Our target is a bacterial peptide deformylase, the enzyme that removes the formyl group from newly made proteins.

Its sequence is: MAALKIVELGEPVLRQQCRKVTVINKKIKKLLDGMRETMYRSNGVGLAAPQVGVSKRIVVVDVGKGVWELINPEIVFQEGEEMGVEGCLSIPGVAGEVNRAARVRVRALDRQGRQQVITAEGLGARALQHEIDHLDGILFIDRAVKIGRQES

We start from this nanobody: QVQLVESGGGLVQAGGSLRLACIASGRTDSIYLMAWFRQAPGKEREFVAAIRWSSGNTYYGESVKGRFTISRDNAKNTVYLQMNRLKPEDTAVYFCAALTGFGPKVTTSAWYQFWGQGTQVTVSS

This is the structural model for those sequences.
Amino acid sequence: MAALKIVELGEPVLRQQCRKVTVINKKIKKLLDGMRETMYRSNGVGLAAPQVGVSKRIVVVDVGKGVWELINPEIVFQEGEEMGVEGCLSIPGVAGEVNRAARVRVRALDRQGRQQVITAEGLGARALQHEIDHLDGILFIDRAVKIGRQES
Amino acid sequence: QVQLVESGGGLVQAGGSLRLACIASGRTDSIYLMAWFRQAPGKEREFVAAIRWSSGNTYYGESVKGRFTISRDNAKNTVYLQMNRLKPEDTAVYFCAALTGFGPKVTTSAWYQFWGQGTQVTVSS
């Protein structure tokens, strides 16, 4: 229910390797709830736990087809490429052109600890790659071929 | 690659209504935003309205807020612009635009990568 504070570029947590979740308890489930709320209130398509100050391997993504809640996500297959525009809630006022795999398959746990496999293309594939990068301290500006400011 | 085709323009008297449509085809699964921009002769292109492709969140330019409504039919890959209480100042070529990816400011035309051919709207006094 409560939105979480989004940390911005400059905060060390955004550049850290996030830790795997070994126990999915009430605290993790409450974090997932807060991340979903924060993503929706910010009109985002995804959010990673380091963006709310938590160095754990958790992301949420919703490109309009329902939310994916991913614990310990791993890209196990990727194919193709597609150039597209990205921005980040943690880097306000900046956008860039980023090349991503056009299709990905991601293995992760859901909030009940069950294994899930998600195959995504297009916007979904882009969002997953963007959010999983956060778990390794990688920001879209590290990959962008063109960066621009979004003044006024 | 996305292709956009506008329709529905025409001549209408002040105070009247008109509905524009934009049909998207191609890599529509990569679209984040669909928008309408307009350009009157001798003027710069102006943001009119935008809609988040999947969520349906809407955005409006100040000059059209309360008069125009943007909507989407997911099944038809079509975005509509309902224009009510039209004024002569609304006369322009209206362009549909699409942005693939996510995150850029909605109103900035430079970030929209795909554009339709435009459809003329003329509002007579």
């Amino acid at each position: 229910m409560a939105a979480l504070k989004i940390v911005e570029l400059g905060e060390p947590v955004l550049r850290q390797q996030c830790r795997k979740v070994t126990v999915i308890n009430k605290k993790i489930k409450k974090l997932l709830d807060g991340m979903r709320e924060t993503m929706y209130r910010s009109n985002g398509v995804g959010l990673a736990a380091p963006q709310v100050g938590v160095s754990k391997r958790i992301v949420v993504v919703d490109v309009g087809k329902g939310v994916w809640e991913l614990i310990n996500p791993e890209i196990v297959f990727q194919e193709g490429e597609e150039m597209g525009v990205e921005g980040c809630l943690s880097i306000p006022g900046v956008a860039g052109e980023v090349n991503r795999a056009a299709r990905v398959r991601v293995r992760a746990l859901d909030r009940q600890g069950r294994q899930q496999v998600i195959t995504a293309e297009g916007l979904g594939a882009r969002a997953l790659q963007h959010e999983i990068d956060h778990l390794d301290g990688i920001l879209f500006i590290d990959r962008a071929v063109k960066i621009g400011r979004q003044e006024s | 690659q996305v292709q956009l085709v506008e329709s529905g323009g025409g001549l209408v008297q002040a105070g009247g209504s008109l509905r524009l449509a934009c049909i998207a085809s191609g890599r529509t699964d990569s679209i984040y935003l669909m928008a309408w921009f307009r350009q009157a002769p001798g003027k710069e292109r102006e943001f009119v309205a935008a809609i988040r492709w999947s969520s349906g969140n809407t955005y409006y330019g100040e000059s059209v807020k309360g008069r125009f409504t943007i909507s989407r039919d997911n099944a038809k890959n079509t975005v509509y612009l309902q224009m009510n209480r039209l004024k002569p100042e609304d006369t322009a070529v209206y362009f549909c635009a699409a942005l693939t990816g996510f995150g850029p400011k909605v109103t900035t035309s430079a970030w929209y990568q795909f554009w339709g051919q435009g459809t003329q709207v003329t509002v007579s006094s």

Numbering runs sequentially along each chain, with no antibody scheme. Every structure here is a computer model, and every effect on binding is predicted rather than measured.

In the binder's CDR3, Phe102 nestles among the target's Val45, Glu86, Arg126, Ala127 and His130. Its backbone hydrogen-bonds to target Val85 and Gly87, while binder Thr100, Pro104 and Trp111 also gather around Val85. CDR1 lies against the target's Leu123, with binder Arg27 forming a salt bridge to target Glu82. CDR2 reaches the target loops carrying Asn43 and Val63. Each step alters the best design so far, which we call the parent sequence.

Binder Thr107, in CDR3, has no lasting contact with the target. After T107S, how well does the nanobody bind? Probably about as well as before. Serine makes no steady contact either, so the missing methyl group seems to matter little. The parent sequence stays.

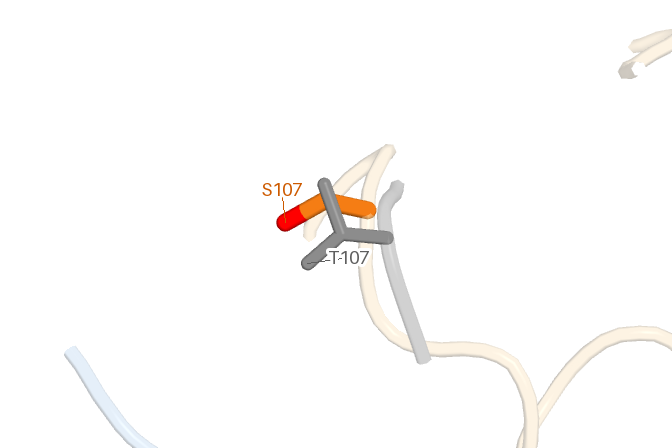
T107S, with no target residue near enough to draw; close-ups show the old side chain in gray, the new one in orange and target residues in blue. These views use one predicted model apiece and draw its polar contacts as dashes; a bond that most other predictions lack is treated as absent in the text.

Binder Ser55, in CDR2, also lacks a steady partner. Is S55N better, worse or a tie? Better, by prediction, and it joins the parent sequence. Asn55 just reaches target Asn43, while binder Ser54 and Lys105 lose hydrogen bonds to the target backbone. A longer polar side chain may suit Asn43, though so faint a contact hardly explains the gain.

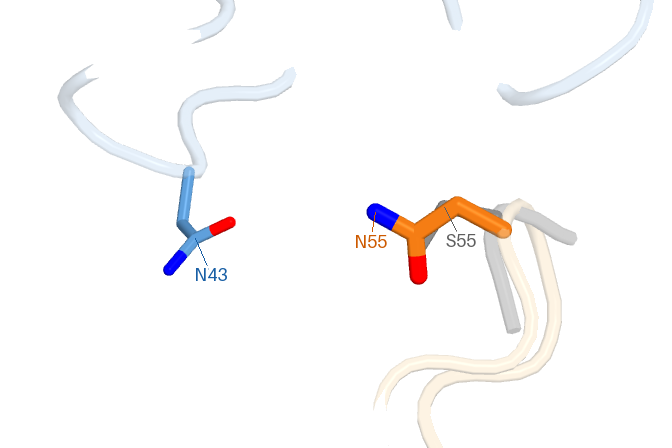
S55N beside target Asn43.

Next door, binder Ser54 now only grazes target Val63 and Gly64. Should we keep S54G, cut it, or be indifferent? Keep it, since predicted binding improves. Glycine touches those residues just as lightly, but binder Tyr59 gains a hydrogen bond to target Asn43. Perhaps a more flexible backbone lets CDR2 settle around that asparagine.

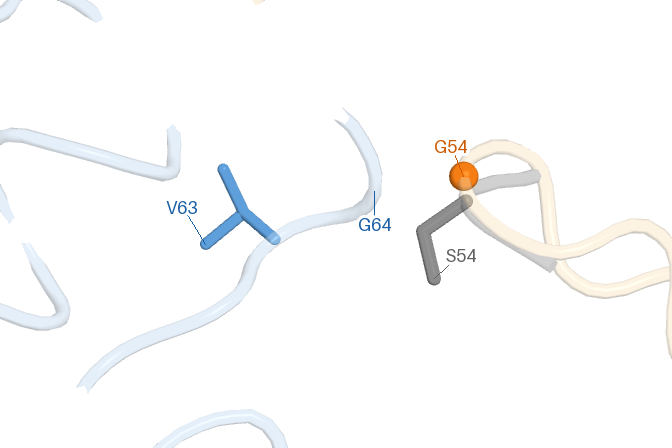
S54G with target Val63 and Gly64.

Binder Gly101, in CDR3, lightly touches target Val85, Leu123 and Arg126. Is G101A an upgrade on the parent sequence? No, it is a large predicted downgrade, and we discard it. The binder no longer has a placement we can trust. Lying between Thr100 and Phe102, which both bond to the target backbone, this position may need glycine's backbone angles or have no room for a methyl group.

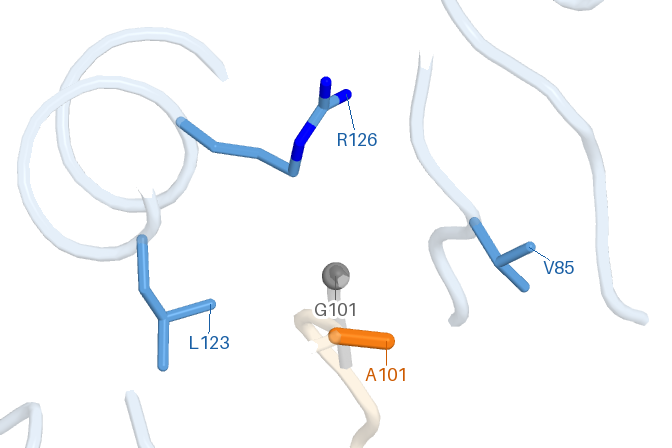
G101A among target Val85, Leu123 and Arg126.

Binder Ser30, in CDR1, hydrogen-bonds to target Glu82. Does S30E help or hurt? It is predicted to hurt, so serine stays. Glu30 rests against target Gly122 but puts its negative charge near Glu82. Trading a hydrogen bond for repulsion is the likely cost.

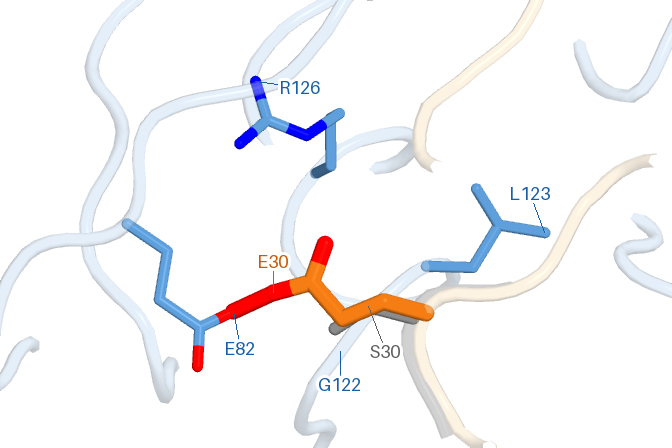
S30E with target Glu82, Gly122, Leu123 and Arg126.

Binder Asp29 sits near the like charge of target Glu121 and shares a backbone hydrogen bond with target Leu123. What should we expect of binding after D29N? Probably little change, so the parent sequence stands. Asparagine removes the charge and preserves the backbone bond. The repulsion apparently costs little, perhaps because water screens it.

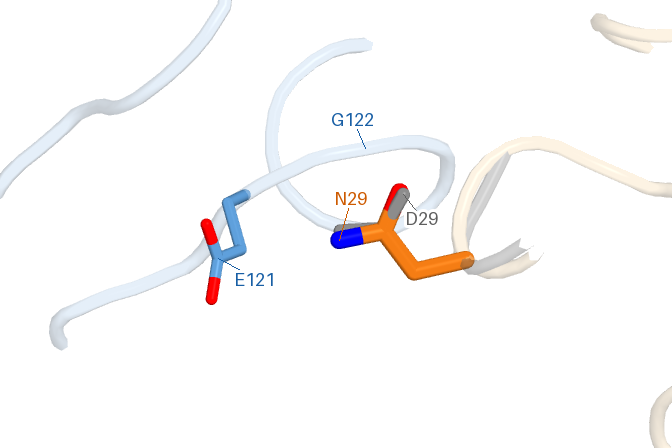
D29N near target Glu121 and Gly122.

Back in CDR2, binder Gly54 skims target Val63 and Gly64. Would you tag G54W as better, worse or tied? The prediction is worse, and glycine remains. Tryptophan spreads over target Gly44, Val45, Asp62, Val63 and Leu123, and binder Phe102 gains contact with Leu123. But binder Tyr32 loses its packing there, and Arg52 and Tyr59 lose hydrogen bonds to target Asn43. The large ring seems to win its contacts by displacing its neighbors.

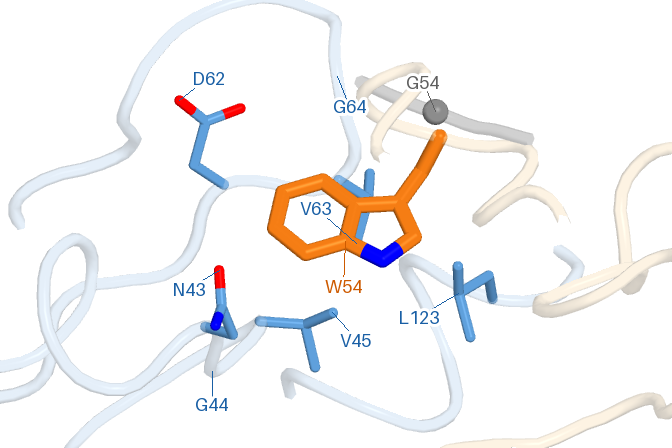
G54W with target Asn43, Gly44, Val45, Asp62, Val63, Gly64 and Leu123.

Binder Tyr32, in CDR1, leans on target Val45 and Leu123. Is Y32H one to keep, to cut, or to shrug at? Cut it, as computed binding worsens. Histidine holds Leu123 but loses Val45, and binder Asn57 loses a hydrogen bond to target Asn43. A smaller, more polar ring probably covers this hydrophobic patch less well.

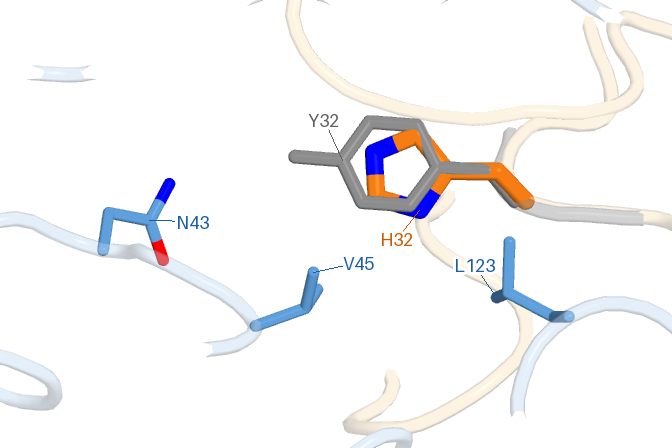
Y32H with target Asn43, Val45 and Leu123.

Binder Arg27 has its salt bridge to target Glu82; in CDR3, Leu99 brushes target Val85, and Gly103 brushes Gly87 and Gln150. Does R27K/L99Y/G103Q improve on the parent sequence? No, it is predicted to be far worse, and all three are dropped. No reliable bound arrangement emerges. Added bulk may crowd CDR3, or lysine may serve Glu82 less well, but we cannot separate these effects.

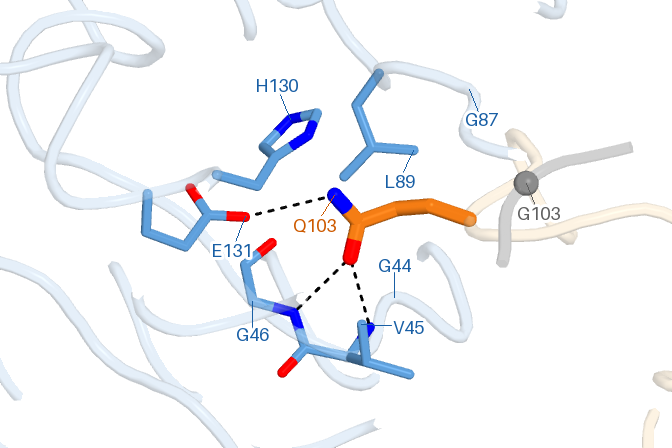
G103Q with target Gly44, Val45, Gly46, Gly87, Leu89, His130 and Glu131.

Binder Ser30 bonds to target Glu82, Asn57 bonds to target Asn43, and Pro104 lies on target Val85 and Ala95. Will S30Y/N57T/P104L hurt or help? It hurts badly in the prediction, so the parent sequence is unchanged. Tyr30 still bonds to Glu82 and Leu104 adds contact with target Gln150, but Thr57 has no steady partner. Binder Arg52 and Tyr59 lose bonds to Asn43, although Tyr32 gains one to its backbone, and Thr100 loses its backbone bond to Val85. These losses plausibly outweigh the new packing, with no single replacement clearly responsible.

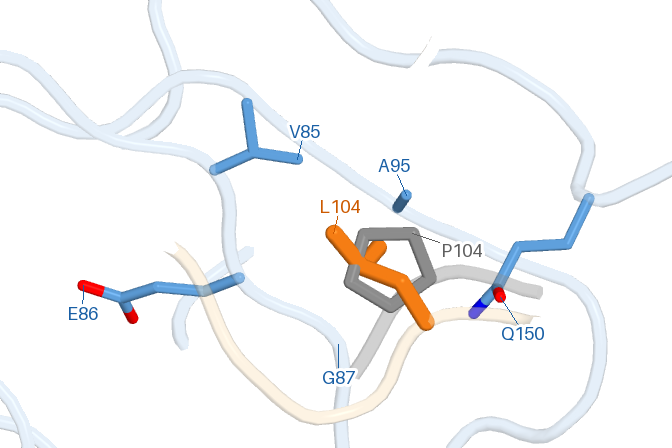
P104L with target Val85, Glu86, Gly87, Ala95 and Gln150.

Binder Asp29 still lies near target Glu121 and bonds to the Leu123 backbone, while Leu33 in CDR1 and Val106 in CDR3 have no steady target contact. How does the nanobody bind after D29S/L33A/V106T? Probably better than before, and all three enter the parent sequence. Ser29 retains the backbone bond without the charge; Ala33 and Thr106 stay clear of the target. Binder Phe102 adds packing on Leu123, and Trp111 on target Gln150. Since D29N was a tie, charge removal alone is an unlikely explanation. The loops may settle differently, but the credit belongs to the group.

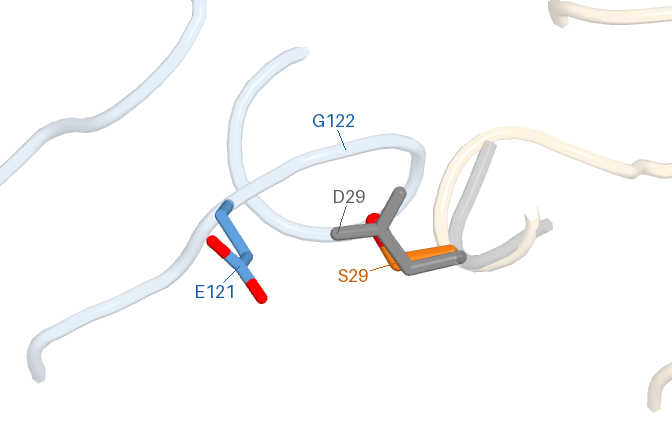
D29S near target Glu121 and Gly122.

Binder Gly54 still makes only glancing contact with target Val63 and Gly64. Is G54D a win, a loss or a tie? A predicted tie, so we retain glycine. Aspartate packs against Val63, while binder Gln113 loses the contact it has by now with target Val85. Unlike tryptophan, it leaves the bonds to Asn43 intact, which may be why it is tolerated.

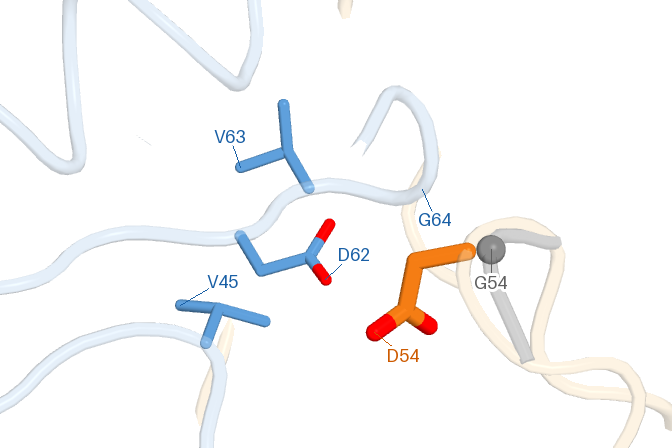
G54D with target Val45, Asp62, Val63 and Gly64.

Binder Tyr59 bonds to target Asn43, Phe102 fills the hollow between target Val45 and the helix bearing His130, and Pro104 rests on target Val85. What is your call on Y59H/F102I/P104T: keep, cut or indifferent? Indifferent, because predicted binding is flat, and the parent sequence stays. His59 loses the bond. Ile102 gives up target Ala127 but retains the other packing and the backbone bonds, and Thr104 touches both Val85 and Glu86. Another hydrophobic side chain can apparently fill the hollow, though gains and losses could be cancelling.

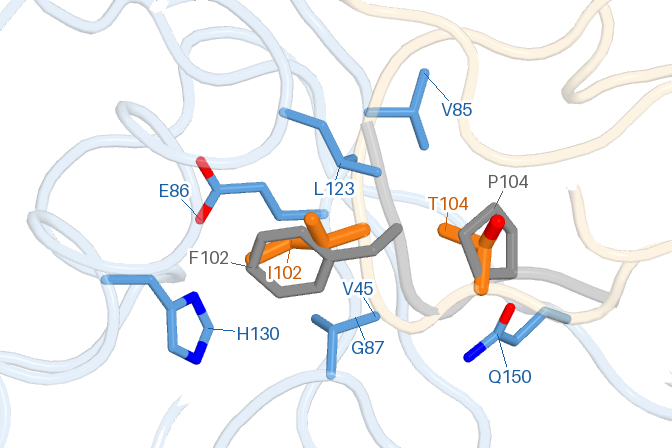
F102I/P104T with target Val45, Val85, Glu86, Gly87, Leu123, His130 and Gln150.

Binder Trp111, in CDR3, covers target Val85, Ala95, Gly148 and Gln150. Would W111E be an upgrade? No, it is a predicted downgrade, and tryptophan stays. Glutamate only grazes Gln150, binder Lys105 loses its backbone hydrogen bond to that residue, and Gln113 slips off Val85. A charged, flexible side chain is probably a poor substitute for a broad ring on these largely nonpolar strands.

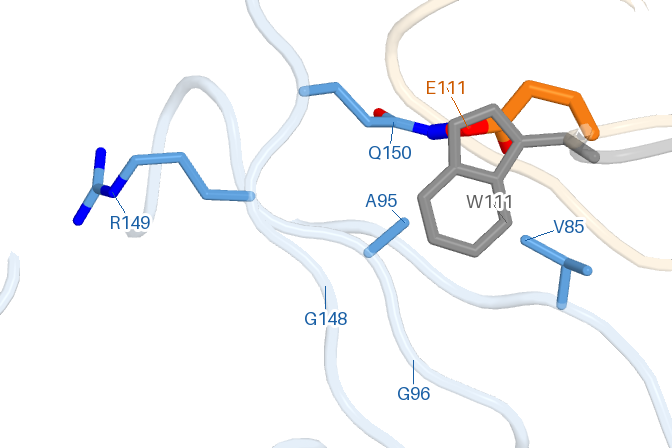
W111E with target Val85, Ala95, Gly96, Gly148, Arg149 and Gln150.

Binder Ile31, in CDR1, makes slight contact with target Leu123. Which way does I31D move binding, if at all? Sharply down, by prediction, so we reject it. Aspartate packs on target Gly122 and Leu123 and bonds to the Leu123 backbone, and binder Phe102 gains a backbone bond to target Glu86. Yet binder Ser29 and Ser30 lose their hydrogen bonds, and Tyr32 leaves target Val45. Isoleucine may hold CDR1 in shape, a role its slight target contact would not reveal.

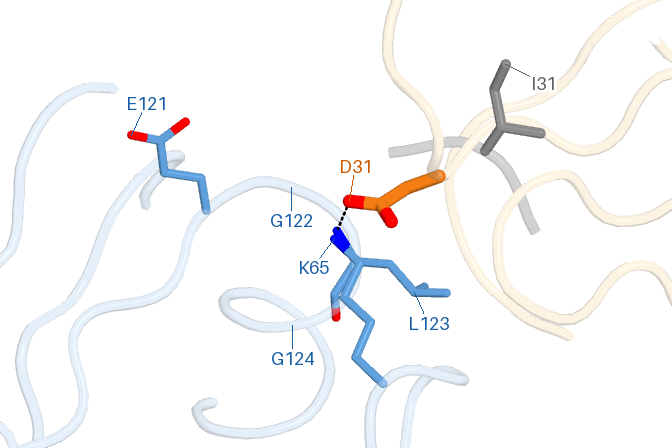
I31D with target Lys65, Glu121, Gly122, Leu123 and Gly124.

In CDR3, binder Gly103 skims target Gly87 and Gln150, Pro104 sits on Val85, and the Lys105 backbone bonds to Gln150. How well does the G103Y/P104R/K105L variant bind? Probably less well, so it is set aside. Tyr103 packs on target Gly87, Ala95 and Gln150, but Arg104 leaves Val85 and Leu105 has no steady contact. Binder Arg52, Asn55 and Tyr59 also lose hydrogen bonds to target Asn43. Together, the replacements may shift the whole binder.

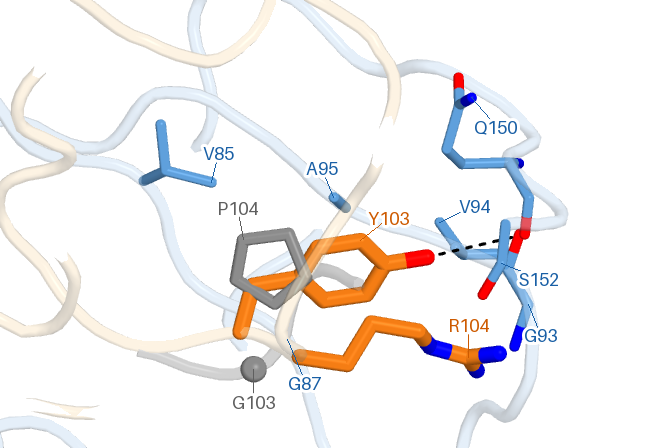
G103Y/P104R with target Val85, Gly87, Gly93, Val94, Ala95, Gln150 and Ser152.

Binder Arg52, in CDR2, hydrogen-bonds to both the backbone and the side chain of target Asn43. Where does R52N land: better, worse or level? Worse, in the prediction, and arginine stays. Asn52 makes no steady contact, binder Asn55 and Tyr59 lose their bonds to Asn43, and Trp111 loses target Gln150. Arginine's long reach appears to hold the surrounding network together.

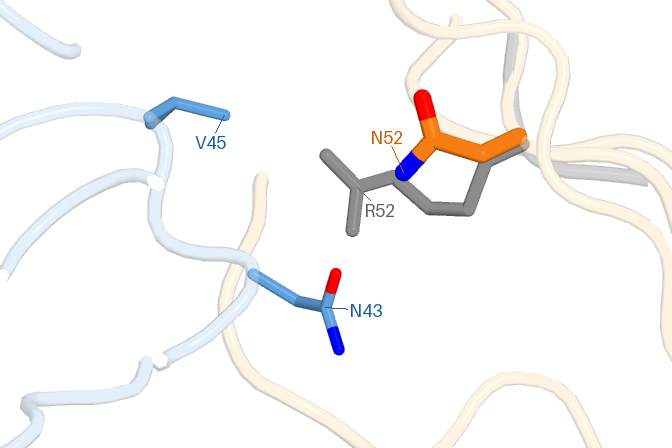
R52N with target Asn43 and Val45.

The best design overall carries D29S/L33A/S54G/S55N/V106T. It is predicted to bind far better than the starting nanobody, with a confidently modelled interface.

Its sequence is: QVQLVESGGGLVQAGGSLRLACIASGRTSSIYAMAWFRQAPGKEREFVAAIRWGNGNTYYGESVKGRFTISRDNAKNTVYLQMNRLKPEDTAVYFCAALTGFGPKTTTSAWYQFWGQGTQVTVSS

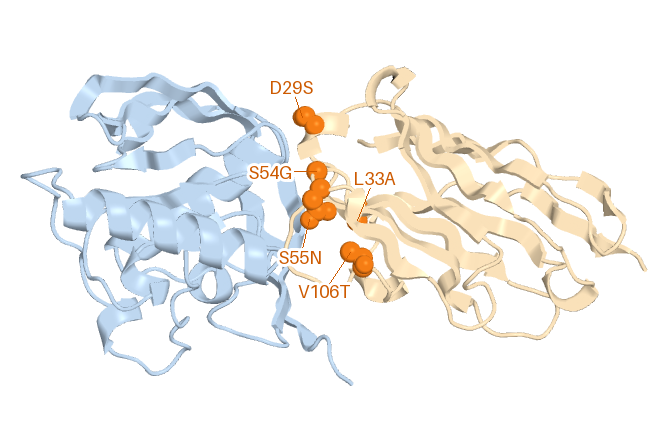
The final complex, with the target in pale blue, the binder in pale orange and side chains that differ from the start as orange spheres.

So what does this target want from a binder? The predictions favor a CDR3 that pairs its backbone with target Val85 and Gly87, with glycine at 101, a hydrophobic side chain at 102 and tryptophan at 111. Around target Asn43 they favor a polar network of binder Arg52, Asn55, Asn57 and Tyr59, with glycine or aspartate at 54. In CDR1 they favor a backbone bond from position 29 to target Leu123, serine at 30 facing Glu82, isoleucine at 31, and tyrosine at 32 across Val45 and Leu123.

They argue against acidic side chains at binder positions 30, 31 and 111, even a methyl group at 101, a bulky ring at 54 and a short side chain at 52. Bulk at 103 is suspect too, although it appears only alongside other replacements. Above all, they disfavor new contacts that come at the expense of the hydrogen bonds already holding the loops on the target.